# Tuning a minibinder against 8-oxo-dGTP diphosphatase

The target is a bacterial 8-oxo-dGTP diphosphatase, an enzyme that clears away an oxidized nucleotide. The binding site spans a hydrophobic patch of strands and a neighboring helix, bordered by charged loops.

Target sequence: MLRTIHRTIVSALIFSQDGKLLMGMKDPQKGGVYADCWHIPGGGIEEGEDEVSALQREIREEVGIDITNQKVRLVDDEGKGESEKTLSNGEKVLCKMDFHVYRVDLNQYVDEINTQLGDDLVKIEWVDVSRLENYKLTPPSQRLFEKLHLI

The binder has 63 residues in two helices and starts as: SEERERREAQAAEQLDIAIAGIIARPRREVEEAKGGSPERIEEIAREKGRKLVEAIRTILARV

A model of the two together, with the target as the first chain:
């Protein structure tokens, strides 16, 4: 039986001015349970960070966008997930995750927004929300989008 | 009360996102109905209305 750890994951629904949603796909060679699935960008909270600071850091690292001057509004904090992880000391654990999802609206149209792939993602895409059902989504993203009536 | 206010604020954001997603495609769906009948346009309108009612009901029920 694996030892259980708990983490809060902060993630962002980032909308362009023309209403597209930013999504990413994990690099299958970098690990992760859902390597072929799309999700909204985000990650864990590091020591000394509050949730907004963690979100700003993760978005810059993963997709290259600076949101420090953008309003960040909490959308949902009831999402949950689980993943087996290997800690830096080699220990395998069951990581239970609580997802805190924020909304960020950018003041730019998609073709004006510069993104840059971080090391953890192989793809970034601005998605038409009417076509989200055509994407293979991580289970937490699937449940979030159903709750928001986007699928 | 503070927890209720937080849940209400979250529901407002969730509803805003849902409504924008349901409504924000009238141009695309109108273009798909281009050359179609008034019955096709009415069908599109009724489906959007159904989605709106469902979204409003389910999101507000969670408050």

All structures and binding effects here are computed, and none has been tested experimentally. Each trial makes one or more swaps in the parent sequence, the best binder so far.

## Trial 1: E54L/R62D

On helix 2, E54 grazes the target's H149, while R62 in the tail hydrogen-bonds to the backbone of target K147. Would dropping E54L/R62D mean missing a better binder?

No, predicted binding declines. L54 rests against H149, but D62 loses hold of the target, which may outweigh that gain.

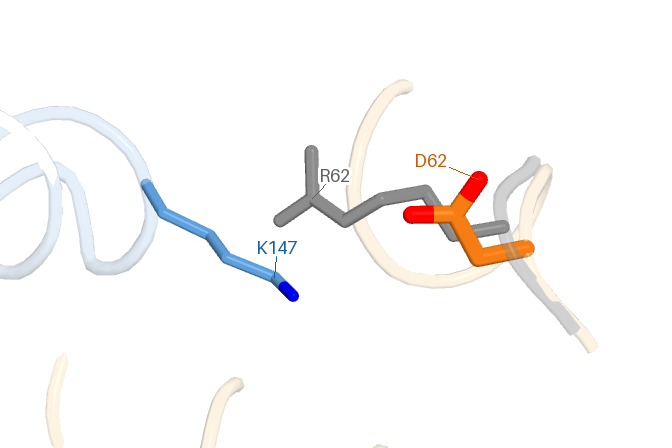
R62D beside target K147, with the old side chain gray, the new one orange and target residues blue. Here and below, any dashes link polar atoms that lie close in one sampled model; only those that persist from model to model count as bonds in the text.

## Trial 2: R62W

R62 also packs against target K147, despite their like charges. Does R62W bind more or less avidly than the parent sequence?

Far less avidly, the prediction says. W62 moves to target E78, and binder I59 leaves target H149, suggesting that helix 2 sits less well.

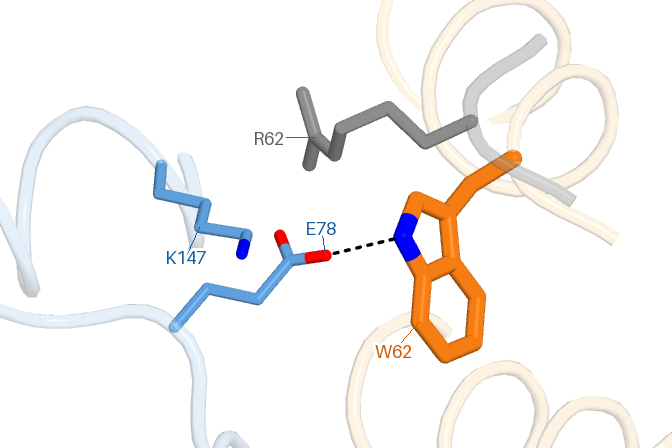
R62W with target E78 and K147.

## Trial 3: Q10V/E13Y/A55H

On helix 1, Q10 hydrogen-bonds to target D77, and E13 forms salt bridges with target R73 and R103. On helix 2, A55 touches target H149. Is Q10V/E13Y/A55H stronger or weaker?

Much weaker, by prediction. The binder cannot be placed reliably, so contacts cannot tell us which swap is responsible.

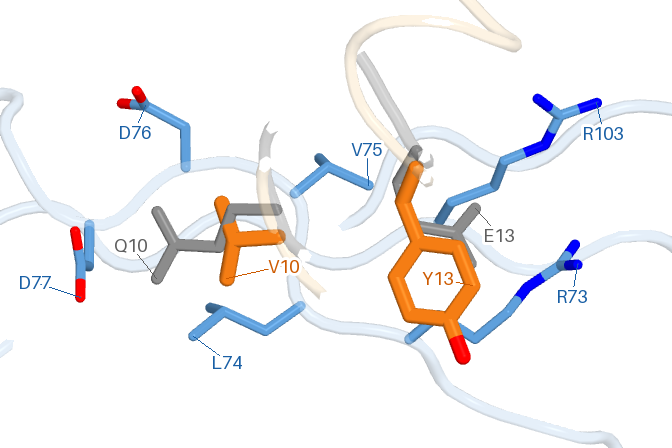
E13Y and Q10V with target R73, V75, D77 and R103.

## Trial 4: R6K/Q10M/T58D

R6 brushes target D77, Q10 lies against target L74 and V75, and T58 hydrogen-bonds to target H149. What happens with R6K/Q10M/T58D?

Predicted binding increases, and this becomes the parent sequence. K6 touches L74 and pairs with D77, M10 stretches along target L74 through D77, and D58 keeps the H149 bond. Methionine's flexible, nonpolar chain plausibly suits this strand, though the swaps share the credit.

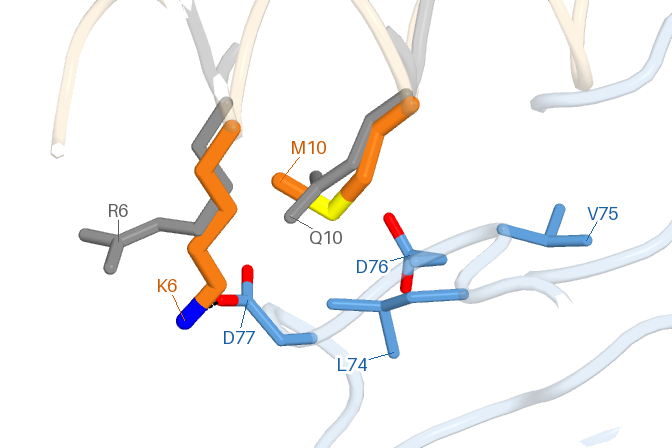
Q10M and R6K with target L74 through D77.

## Trial 5: A12K

A12, on helix 1, has no lasting contact with the target. Would skipping A12K cost us a better binder?

No, predicted binding is about the same, so the parent sequence stays. K12 also finds no partner, although binder R7 gains a salt bridge to target E78.

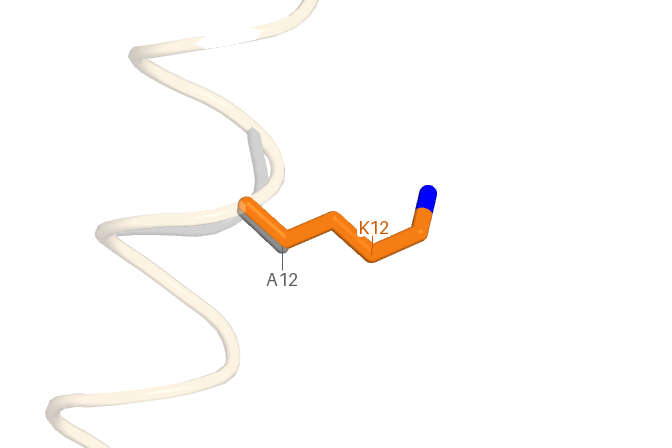
A12K, with no target residue near enough to draw.

## Trial 6: M10N/Q14I/I17W

M10 covers the target strand, Q14 hydrogen-bonds to the backbone of target V75, and I17 nestles among target F15, V75, R103 and L150. Does M10N/Q14I/I17W bind more or less tightly?

Far less tightly, in the prediction, and no dependable binding position emerges. Isoleucine cannot make Q14's side-chain bond and tryptophan may crowd the patch, but these are guesses.

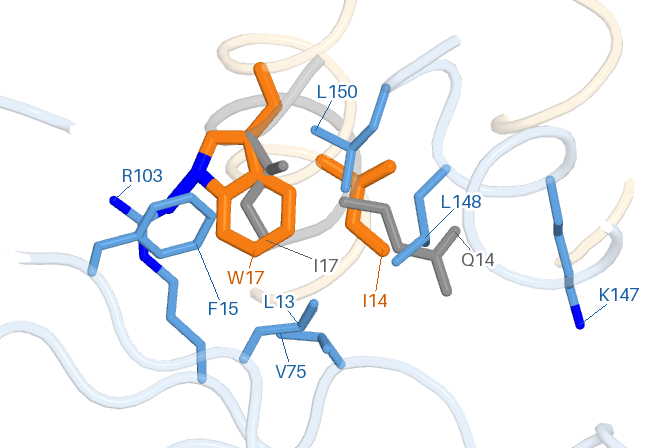
I17W and Q14I with target F15, V75, R103, L148 and L150.

## Trial 7: K48T/R62W

K48, on helix 2, lies off the interface, while R62 still holds target K147. Is K48T/R62W stronger or weaker?

Stronger, as modeled, and both swaps carry forward. Neither new residue steadily touches the target, but binder R25 pairs with target E133, and binder R28 engages target S130 and R131. Since R62W alone hurt earlier, K48T or the changed parent sequence may make the difference.

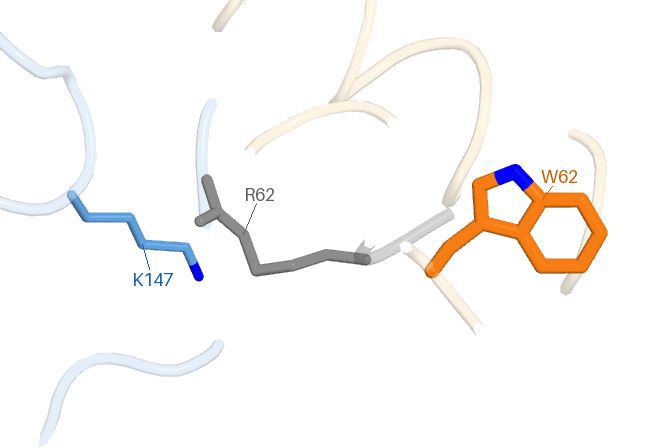
R62W with target K147.

## Trial 8: Q14E/R28E

Q14 bonds to the target's V75 backbone, and R28 sits beside the target's positive R131. What does Q14E/R28E do to binding?

Predicted binding falls sharply. E28 gains a salt bridge to R131 but approaches target D128. E14 loses the backbone bond and lies near target D76. The missing hydrogen-bond donor and repulsion between acids are likely costs.

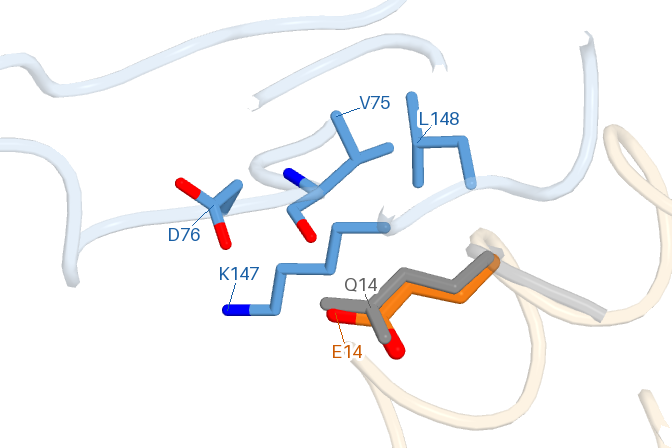
Q14E with target V75, D76, K147 and L148.

## Trial 9: A55L

The small A55 sits against target H149. Would leaving out A55L mean missing an improvement?

No, computed binding declines. L55 still touches H149, but binder E54 no longer does. The extra bulk probably shifts how helix 2 meets the histidine.

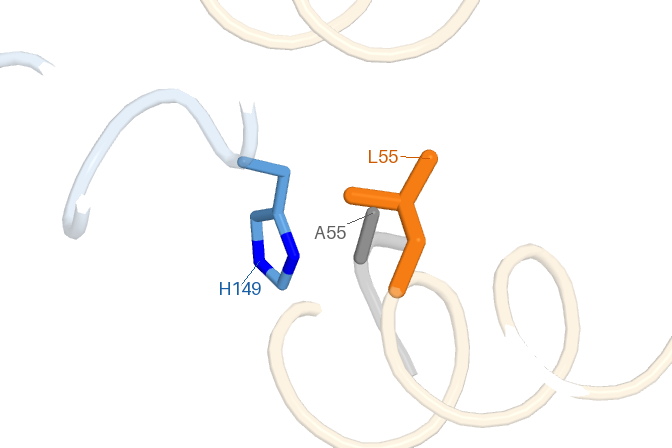
A55L with target H149.

## Trial 10: K6R/A18M

K6 contacts target L74 and D77, while A18, on helix 1, skims target L148 and H149. Does K6R/A18M bind more or less avidly?

Less avidly, by prediction. R6 keeps only the D77 salt bridge. M18 packs against L148 and H149, while binder E54 and D58 lose their H149 packing, so methionine may be displacing helix 2.

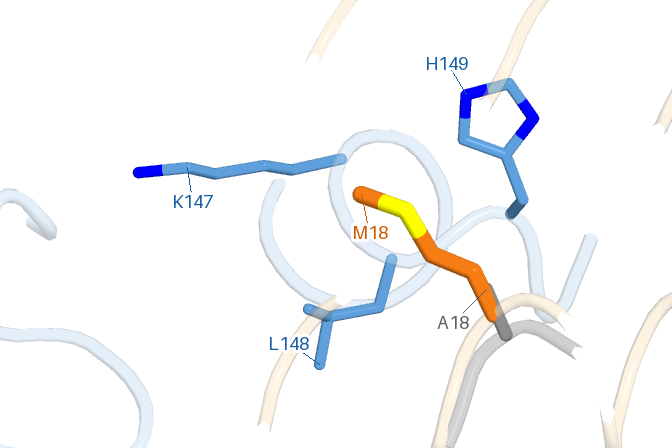
A18M with target K147, L148 and H149.

## Trial 11: I17F/R28K/E32K

I17 occupies the hydrophobic patch. Farther along helix 1, R28 bonds to target S130 and E32 pairs with target R131. Is I17F/R28K/E32K stronger or weaker?

Much weaker, as computed. F17 additionally reaches target L13 and L148, but K28 and K32 largely disengage, and binder R25 and D58 lose polar bonds. Wider hydrophobic contact apparently cannot make up for that.

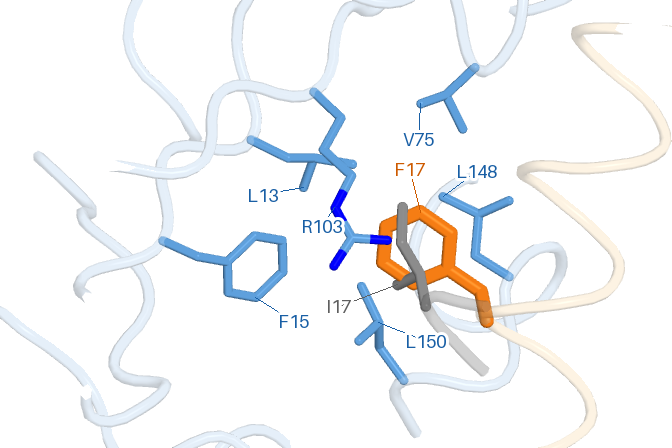
I17F with target L13, F15, V75, R103, L148 and L150.

## Trial 12: E13Y/R28Q/E54H

E13 bridges target R73 and R103, R28 contacts target S130 and R131, and E54 touches target H149. What happens with E13Y/R28Q/E54H?

Predicted binding decreases. Y13 merely leans on R73, Q28 hardly reaches its loop, and H54 stays on H149. Losing glutamate's attraction to the arginines is a plausible cause.

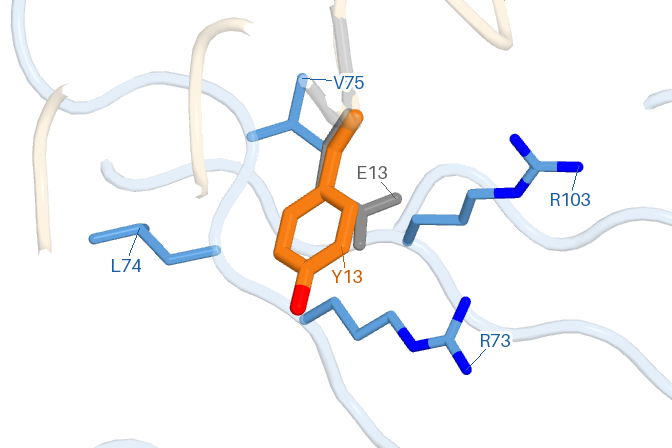
E13Y with target R73, L74, V75 and R103.

## Trial 13: P26Y

P26, within helix 1, makes no stable target contact. Would dropping P26Y mean missing a better binder?

Yes, it is predicted to bind better and joins the parent sequence. Y26 makes no stable contact either, so direct contact does not explain the gain. Removing proline, which disrupts helical hydrogen bonding, may steady the helix.

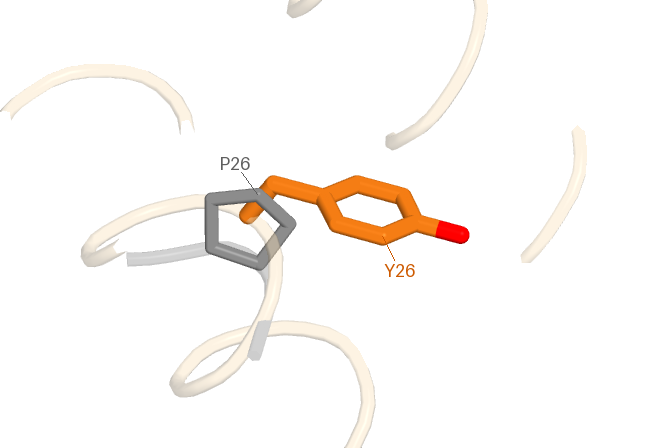
P26Y, with no target residue near enough to draw.

## Trial 14: R7T

Early in helix 1, R7 forms salt bridges with target D77 and E78. Does R7T bind more or less tightly?

About equally, in the model, and R7 stays. T7 gives up those bridges, which suggests they add little, perhaps because water competes for them.

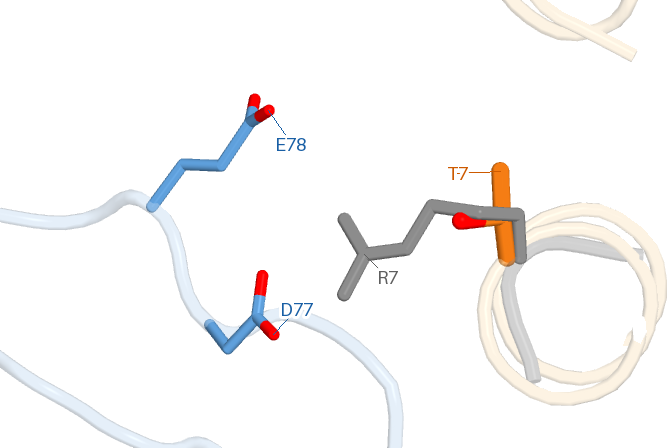
R7T with target D77 and E78.

## Trial 15: K6R

K6 pairs with target D77. Is K6R stronger or weaker?

Neither: predicted binding is about equal, and K6 stays. Arginine makes the same salt bridge, so either positive side chain seems to serve. That points toward A18M as the problem in trial 10.

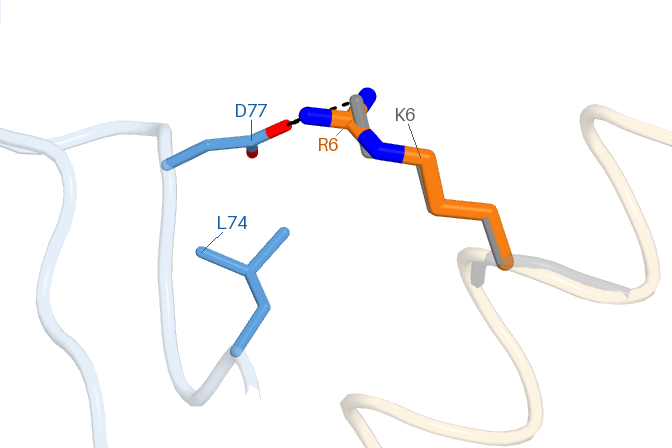
K6R with target L74 and D77.

## Trial 16: M10Q/A18I/E54Q

M10 spans target L74 through D77, while A18 and E54 both graze target H149. What does M10Q/A18I/E54Q do to binding?

Predicted binding drops steeply. Q10 bonds to D77 but covers less strand, and Q54 is out of contact. I18 meets target L148 and H149, while binder A55, D58 and I59 lose their H149 packing. As in trial 10, bulk at position 18 may push helix 2 away.

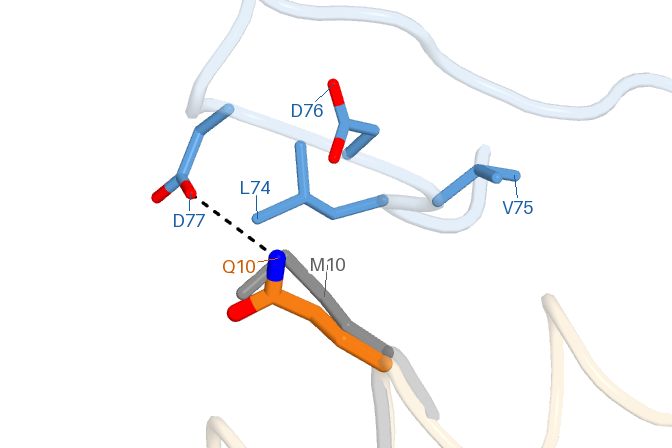
M10Q with target L74 through D77.

## Trial 17: R25Q/E54V/A55I

R25 holds the target's E133 side chain and L150 backbone, while E54 and A55 flank target H149. Would skipping R25Q/E54V/A55I cost us a better binder?

No, modeled binding is far weaker. Q25 only brushes target S130, V54 has no partner, and I55 touches H149 as binder I59 leaves it. Lost charge pairing and crowding could both contribute.

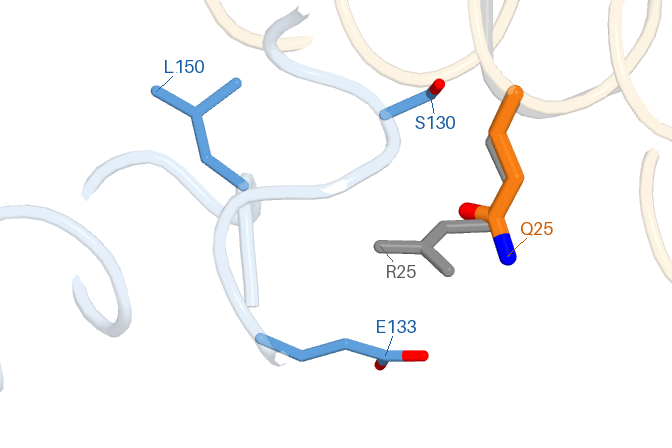
R25Q with target S130, E133 and L150.

## What this target wants

The best design comes from trial 13. It carries R6K/Q10M/P26Y/K48T/T58D/R62W and is predicted to bind far better than the start, with a confidently modeled interface.

Final sequence: SEEREKREAMAAEQLDIAIAGIIARYRREVEEAKGGSPERIEEIARETGRKLVEAIRDILAWV

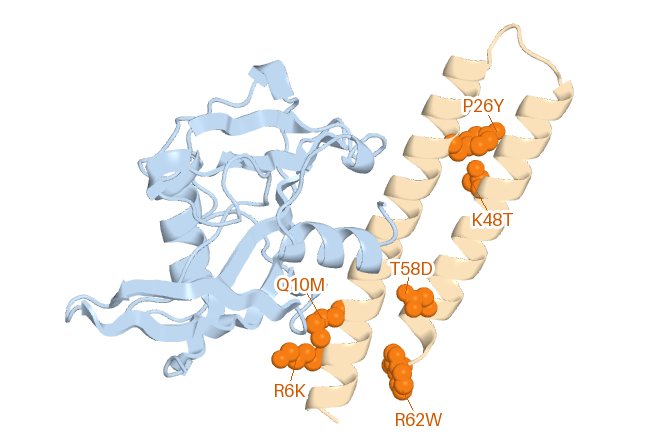
The final complex, with the target pale blue, the binder pale orange and side chains changed from the start as orange spheres.

The predictions favor a helix 1 that lays nonpolar M10 and I17 around the target's V75, with Q14 hydrogen-bonding to that residue's backbone. Complementary charges surround this core: binder E13 and D16 meet target R103, binder R25 and R28 meet target E133, binder E32 meets target R131, and lysine or arginine at position 6 meets target D77. Most of these positions changed only in combination, and D16 never did, so their individual importance is inferred.

On helix 2, the predictions favor a small A55 alongside a hydrogen-bonding D58 and a nonpolar I59, all against target H149. They disfavor bulk at binder positions 18 and 55, an acid at 14, and proline at 26. Above all, they favor keeping both helices seated, since new contacts repeatedly fail to help when established ones are lost.